# Pairing a Minibinder with a Charged Protein Surface

How can a small protein grip a surface where flexible, charged side chains lie among aromatic rings? Charges favor water unless they find partners, while rings favor a close-fitting cover. This was the problem posed by our target, an amine oxidase domain-containing protein from unclassified Acidobacteriota.

Target sequence: MGIPNRFTETERADFDTTPIVDAKDVVIVFPTPRALSGLNILNLRKIVGTDPRKPPSFFDHPWYLEEPFAQQDCEPGWHFLCTNVLPDSVSQPIHYISSLRDSGLELPSAIEVVLMLFLHFAGTGEQLLQRKHTWCRDQASLDRFVTVGAFGRNGLFLSAHPGMYASRGLGICAKLMR

Starting binder, 69 residues: MIRVSREFLEALRRVNPQAEEALEEGAEIYLVAISPRRGKLMAVFEIIYPDDSVEYISADLEEILRKLR

Structure prediction before any mutation:
Amino acid sequence: MGIPNRFTETERADFDTTPIVDAKDVVIVFPTPRALSGLNILNLRKIVGTDPRKPPSFFDHPWYLEEPFAQQDCEPGWHFLCTNVLPDSVSQPIHYISSLRDSGLELPSAIEVVLMLFLHFAGTGEQLLQRKHTWCRDQASLDRFVTVGAFGRNGLFLSAHPGMYASRGLGICAKLMR
Amino acid sequence: MIRVSREFLEALRRVNPQAEEALEEGAEIYLVAISPRRGKLMAVFEIIYPDDSVEYISADLEEILRKLR
Repeated sequence: MGIPNRFTETERADFDTTPIVDAKDVVIVFPTPRALSGLNILNLRKIVGTDPRKPPSFFDHPWYLEEPFAQQDCEPGWHFLCTNVLPDSVSQPIHYISSLRDSGLELPSAIEVVLMLFLHFAGTGEQLLQRKHTWCRDQASLDRFVTVGAFGRNGLFLSAHPGMYASRGLGICAKLMR
Repeated sequence: MIRVSREFLEALRRVNPQAEEALEEGAEIYLVAISPRRGKLMAVFEIIYPDDSVEYISADLEEILRKLR
């Protein structure tokens, strides 16, 4: 039995009323109920590998193999993420998310973004975040925050930066709080 | 993240066709990391295009350095 990676039309209609998010920009993630090792970045990396000729794959830069965020399982249930960075979030440090909380938006976790990208690719052949990366709420060593993306032709890149970092390619794929 | 010299970029484009393509499009290339892999040192780069798009590549550092000579 497959687990759906998209929400129903009714759930999409509920999100059409969110003032700064287009309903077509939301992807549902639903973890499998029988995963023995959990649904996390390390286990996904074991499954998909790093060969860019066999997408989806991770970019072959394994700096995170010992980082706790990569072992963190995705929470079960439905996750509602924007499929691209919010335009006003580009070139902003991670603190910018504080200005969006009154609109019901928060940072995604890294595993939530990875799942959105890989499941959407498996279902449609489309690579979201081809040329952008997103802040995630996960922390890495040295007081950094994880970024996920770009998801380009050489595989999905993961990185981490201090919270005051800003880049023209970096924004926020916001998660809708439920 | 380190901006690299013009000479280094010329060497990189000779060993990596994606880097050549990016430089022809006016992109900036930054060194992000050196990653040891299977007895090689792989240089990891971030490419930032004029439209603020980003892309990532890697290349064999020894091959790049040989082109500098």

All structures and binding effects described here were predicted by computer, not measured in a laboratory.

In the starting model, the binder's third strand ran alongside target Arg131 and Lys132, while binder Val44 and Tyr56 rested on target Phe59 and Phe157. Every mutation was made in the binder, and each variant was compared with the template, the best design up to that point.

## 1. Positions 21, 33, 35 and 38

In simulations, a variant with arginine in place of Glu21, leucine in place of Ala33, glycine in place of Ser35 and glutamine in place of Arg38 bound far less favorably than the template. No reliable pose emerged. Glu21, on the second helix, had formed a salt bridge with target Arg153, so reversing its charge plausibly hurt. The other three had only grazed the target's loop around His61.

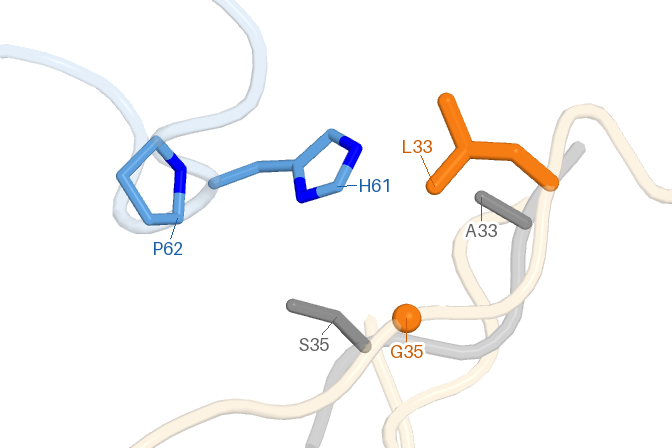
Leucine in place of Ala33 and glycine in place of Ser35 near target His61 and Pro62, with old side chains gray, new ones orange and target residues blue. These views use one predicted model apiece and draw its polar contacts as dashes; the text counts only contacts that most of the models share.

## 2. Position 35

With aspartate in place of Ser35, the predicted verdict was improved binding. On the first strand, serine had merely brushed target His61 and Pro62, whereas aspartate hydrogen-bonded to His61. A carboxylate is a good acceptor for a histidine ring, and this bond apparently outweighed the loss of binder Val44's packing on His61 and binder Tyr56's hydrogen bond to target His133. The variant became the template.

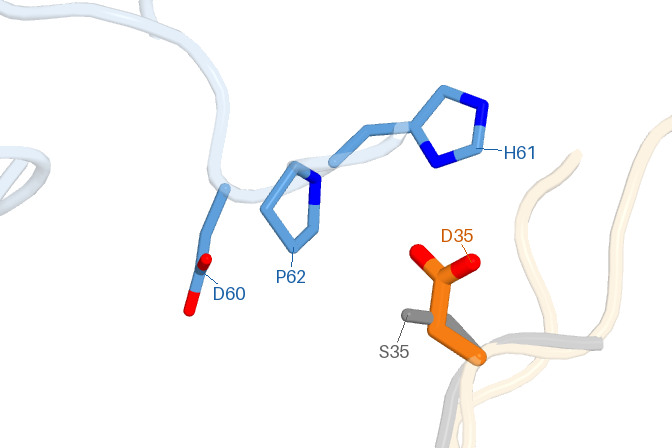
Aspartate in place of Ser35, beside target Asp60, His61 and Pro62.

## 3. Positions 35 and 54

For leucine in place of Asp35 and tyrosine in place of Val54, the computed call was much weaker binding, with no dependable pose. Leucine could not keep the hydrogen bond to target His61. Val54 had paired its backbone with target Arg131 and leaned on Lys132, where a tyrosine ring may have been too bulky. Either mutation could have been responsible.

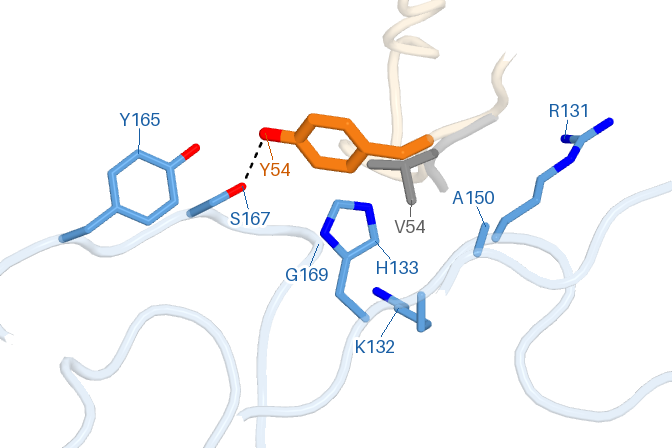
Tyrosine in place of Val54, among target residues including Arg131, Lys132, His133 and Ala150.

## 4. Positions 18 and 53

The modelled complex was far less favorable with leucine in place of Gln18 and arginine in place of Ser53. Leucine gave up the glutamine's hydrogen bonds to target Arg153 and Asn154. The new arginine left serine's resting place on target Arg131 and approached Arg153, a like charge. Despite fresh backbone bonds to target Gln130 and Arg131, binder Glu21 lost its salt bridge and binder Val44 slipped off target Phe157.

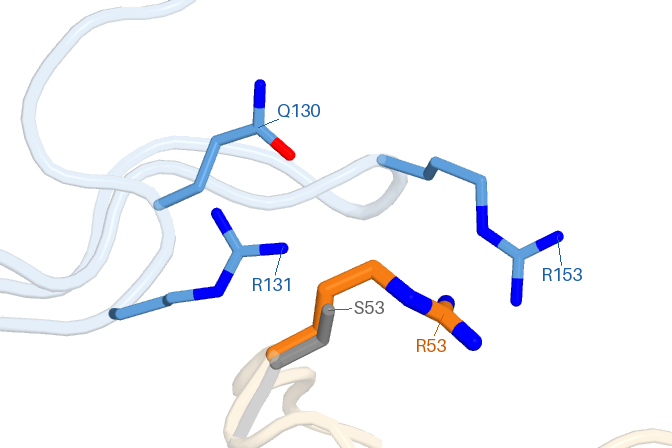
Arginine in place of Ser53 near target Gln130, Arg131 and Arg153, with the old binder overlaid on the new pose.

## 5. Positions 17, 32, 54 and 57

When glutamate was introduced in place of Pro17, methionine in place of Val32, isoleucine in place of Val54 and phenylalanine in place of Ile57, predicted binding improved. Ile54 kept the backbone pairing and extended its packing from target Lys132 to Arg131, His133, Ala150 and Gly169, suggesting that one extra carbon filled a hollow. Glu17 made no lasting contact, and Met32 and Phe57 only skimmed the target. Binder Val44 regained target His61, while binder Gln18 lost its hydrogen bond to target Arg153. No mutation could be credited alone, and all four entered the template.

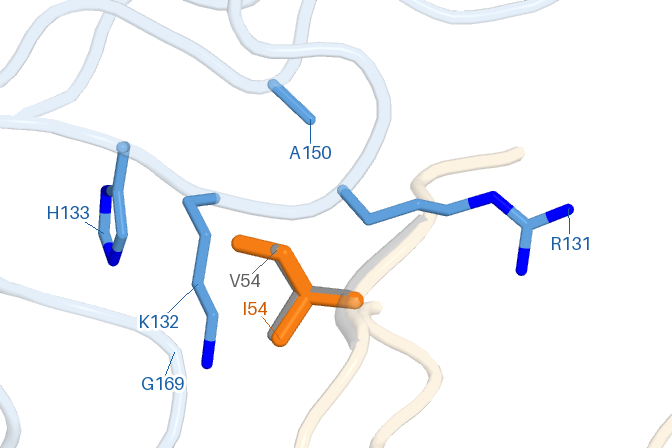
Isoleucine in place of Val54, with target Arg131, Lys132, His133, Ala150 and Gly169.

## 6. Position 53

The call for arginine in place of Ser53, now on its own, was weaker predicted binding. Like serine, it lay against target Arg131, but it brought a positive charge with it. Binder Asp51 gained a salt bridge to Arg131, yet binder Glu28 lost its bridge to target Arg168, and binder Asp52 lost its backbone bond to target Lys132. Repulsion probably unsettled this stretch.

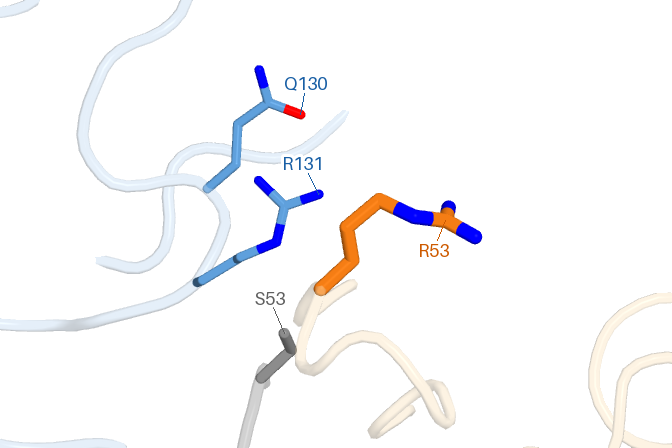
Arginine in place of Ser53, next to target Gln130 and Arg131.

## 7. Position 57

In simulations, leucine in place of Phe57 bound about as favorably as the template. Both side chains made only glancing contact with target Phe59 and Asn154, so the ring seemed dispensable. The template kept phenylalanine.

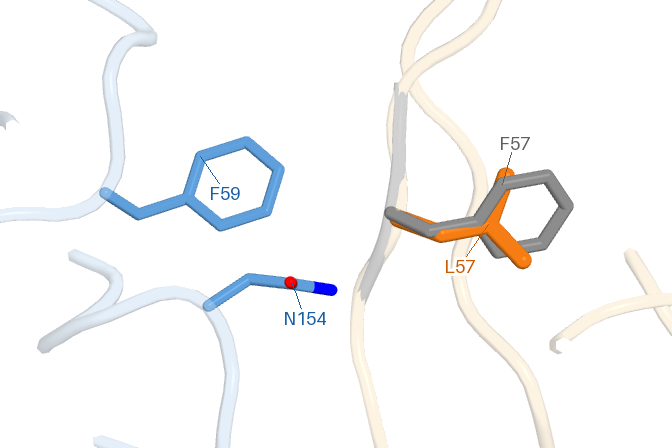
Leucine in place of Phe57, near target Phe59 and Asn154.

## 8. Positions 37, 52, 54 and 57

With asparagine in place of Arg37, glutamine in place of Asp52, asparagine in place of Ile54 and leucine in place of Phe57, the predicted verdict was severe impairment. Position 37 traded a salt bridge with target Asp60 for a hydrogen bond. Gln52 still touched target Arg168, but both its bridge and that of binder Glu28 disappeared. Asn54 hydrogen-bonded to target His133 but abandoned isoleucine's packing. Since Leu57 alone had been neutral, the lost charge pairs and packing were the likelier causes.

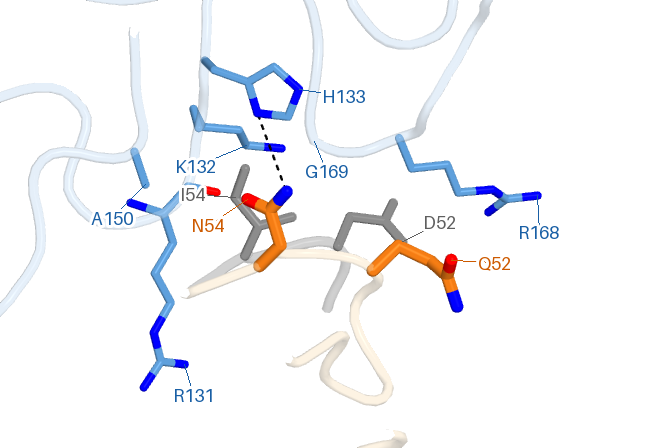
Asparagine in place of Ile54 and glutamine in place of Asp52, with target residues including Lys132, His133 and Arg168.

## 9. Positions 1 and 36

For glycine in place of Met1 and arginine in place of Pro36, the computed call was stronger binding. Glycine gave up methionine's contact with target Tyr165, and neither residue at position 36 touched the target consistently. The contacts did not explain this gain. Both mutations joined the template.

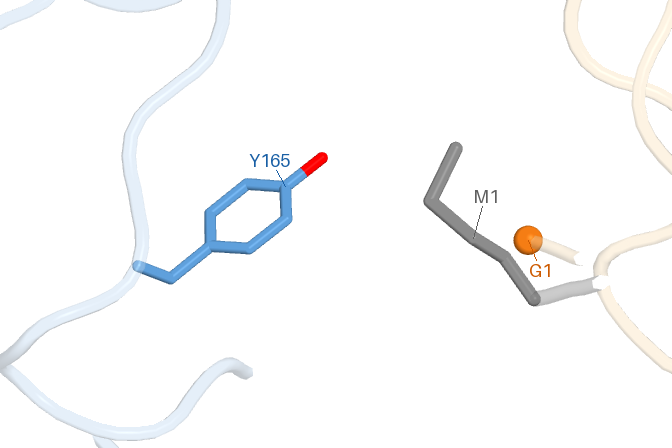
Glycine in place of Met1, near target Tyr165.

## 10. Positions 28, 37, 48 and 54

A variant with proline in place of Glu28, asparagine in place of Arg37, leucine in place of Ile48 and threonine in place of Ile54 bound far less favorably in simulations. The salt bridges from position 28 to target Arg168 and from position 37 to target Asp60 vanished, and proline may also have strained the first strand. Thr54 kept only the backbone pairing. Hydrogen bonds from Asn37 to Asp60 and closer packing of Leu48 on Arg168 apparently could not compensate.

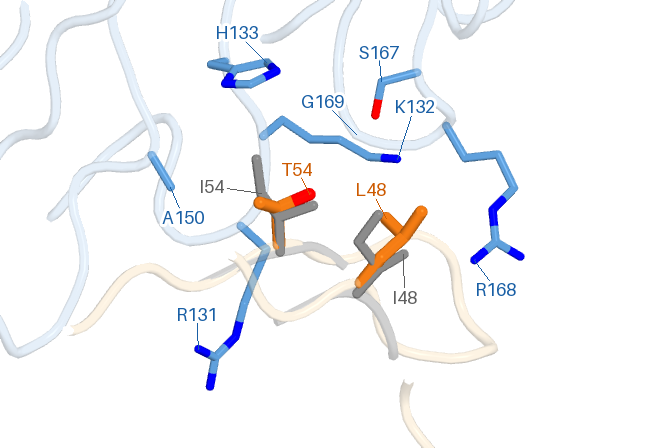
Threonine in place of Ile54 and leucine in place of Ile48, with target residues including Arg131, His133 and Arg168.

## 11. Position 30

Putting glutamate in place of Tyr30 left predicted binding essentially unchanged. Neither side chain engaged the target from this first-strand position, although binder Arg37 loosened its hold on target Asp60, keeping the salt bridge. The template stayed.

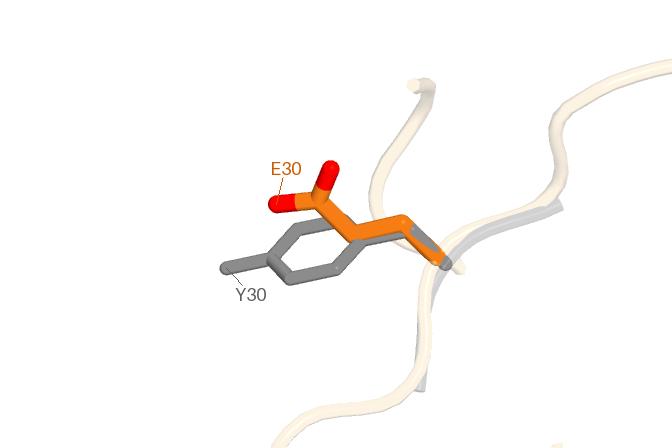
Glutamate in place of Tyr30, with no target residue close enough to draw.

## 12. Position 68

The computed call for alanine in place of Leu68 was little change in binding. This residue, near the binder's end, had no stable target contact before or after, and the mutation was not retained.

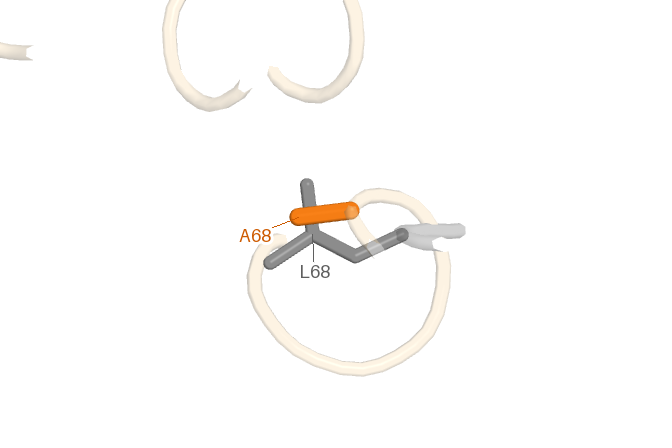
Alanine in place of Leu68, with no target residue within drawing range.

## 13. Positions 35, 46, 54 and 57

Simulated binding was far less favorable with serine in place of Asp35, arginine in place of Glu46, threonine in place of Ile54 and tyrosine in place of Phe57. The binder found no convincing pose. Serine undid the earlier gain at target His61, and threonine again put a smaller, polar group in the hollow. Glu46 had only brushed target His133 and Tyr165, but arginine there added positive charge near an already basic surface. These effects could not be separated.

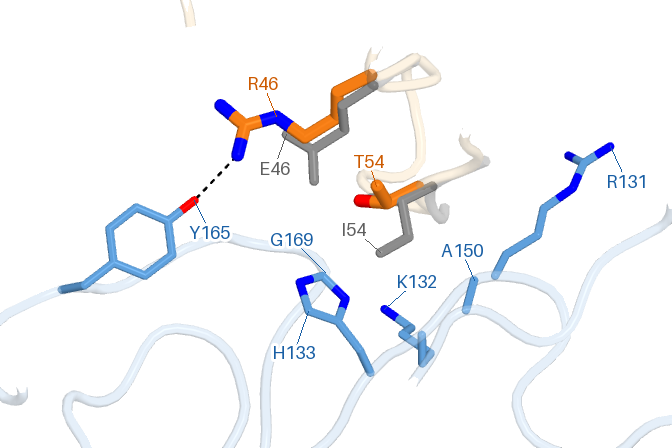
Threonine in place of Ile54 and arginine in place of Glu46, with target residues including Lys132, His133 and Tyr165.

## 14. Position 38

With glutamate in place of Arg38, the predicted verdict was about the same binding. This loop residue lost its salt bridge to target Asp60, perhaps cheaply because neighboring binder Arg37 still paired with that aspartate. Arginine remained in the template.

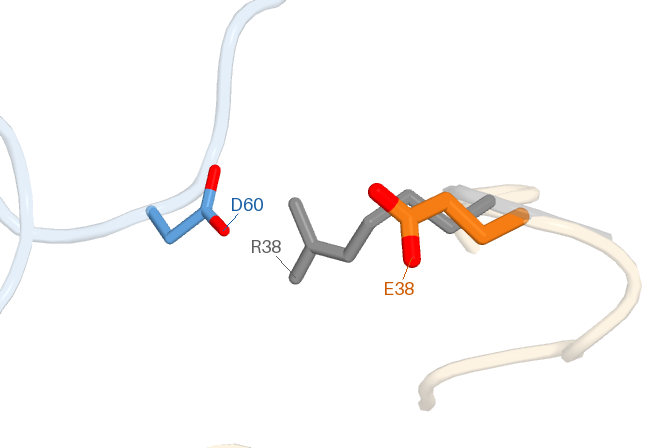
Glutamate in place of Arg38, near target Asp60.

## 15. Positions 30 and 68

For glutamate in place of Tyr30 together with alanine in place of Leu68, the call was essentially unchanged predicted binding. Both positions stayed out of steady contact with the target, as they had separately, and neither mutation was kept.

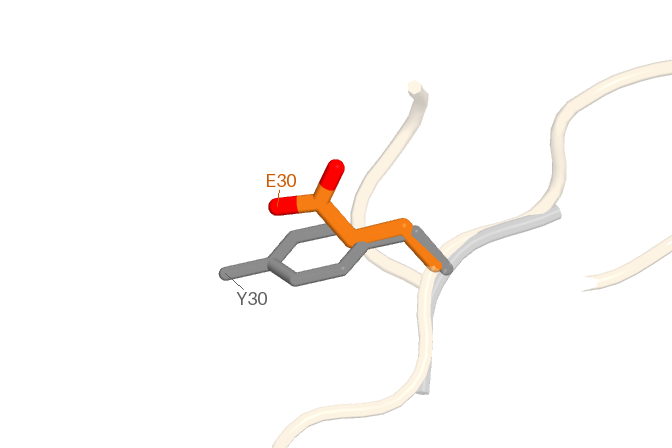
Glutamate in place of Tyr30, with no target residue near enough to show.

## 16. Positions 18, 35, 37 and 46

In simulations, leucine in place of Gln18, isoleucine in place of Asp35, glutamine in place of Arg37 and aspartate in place of Glu46 gave far less favorable binding. The former bonds to target Asn154, His61 and Asp60 were gone, and the binder sat differently. Ile35 now lay on target Val27 and His120, Gln37 hydrogen-bonded to target His120 and Glu126, and Asp46 paired with target Arg34. Removing several polar anchors together probably left too little to specify the original pose.

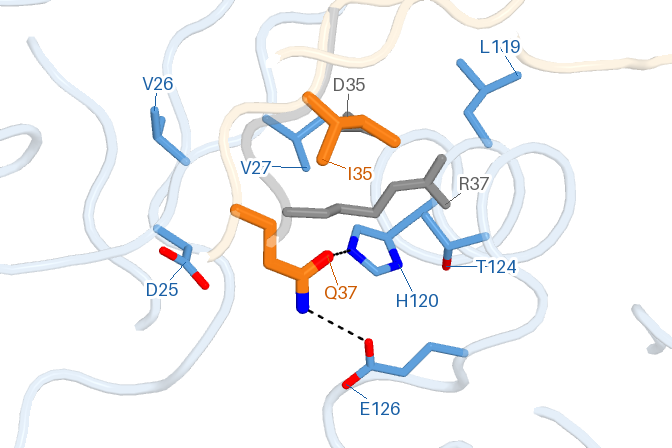
Glutamine in place of Arg37 and isoleucine in place of Asp35 near target Asp25, Val27, His120 and Glu126, with the old binder overlaid on the new pose.

## What the target asked of a binder

The best design was variant 9, which carried Gly1, Glu17, Met32, Asp35, Arg36, Ile54 and Phe57. It had a confidently modelled interface and was predicted to bind far better than the starting binder.

Final sequence: GIRVSREFLEALRRVNEQAEEALEEGAEIYLMAIDRRRGKLMAVFEIIYPDDSIEYFSADLEEILRKLR

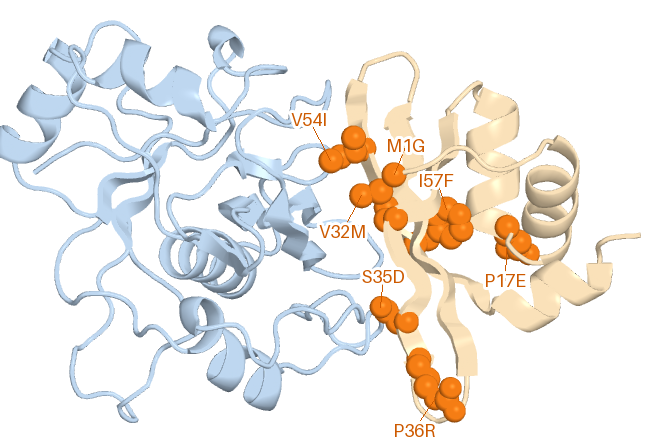
The whole final complex, with the target pale blue, the binder pale orange and side chains that differ from the start as orange spheres.

The predictions favored a nonpolar center, with binder Val44 and Tyr56 covering target Phe59 and Phe157, and a medium-sized hydrophobic side chain at position 54, whose backbone paired with target Arg131. Around it, the favored design matched each polar group with a partner: binder Asp35 with target His61, Arg37 with target Asp60, Gln18 with target Asn154, Glu21 and Glu55 with target Arg153, and Glu28 and Asp52 with target Arg168. Of these, only Asp35 was tested in isolation.

The models argued against arginine at binder position 53, where small, neutral serine did better. They also disfavored every combination that put tyrosine, asparagine or threonine at 54, or that removed the polar anchors. Positions 30, 38, 57 and 68 tolerated the single mutations tried, so the predictions favored varying those while preserving the packed center and its polar rim.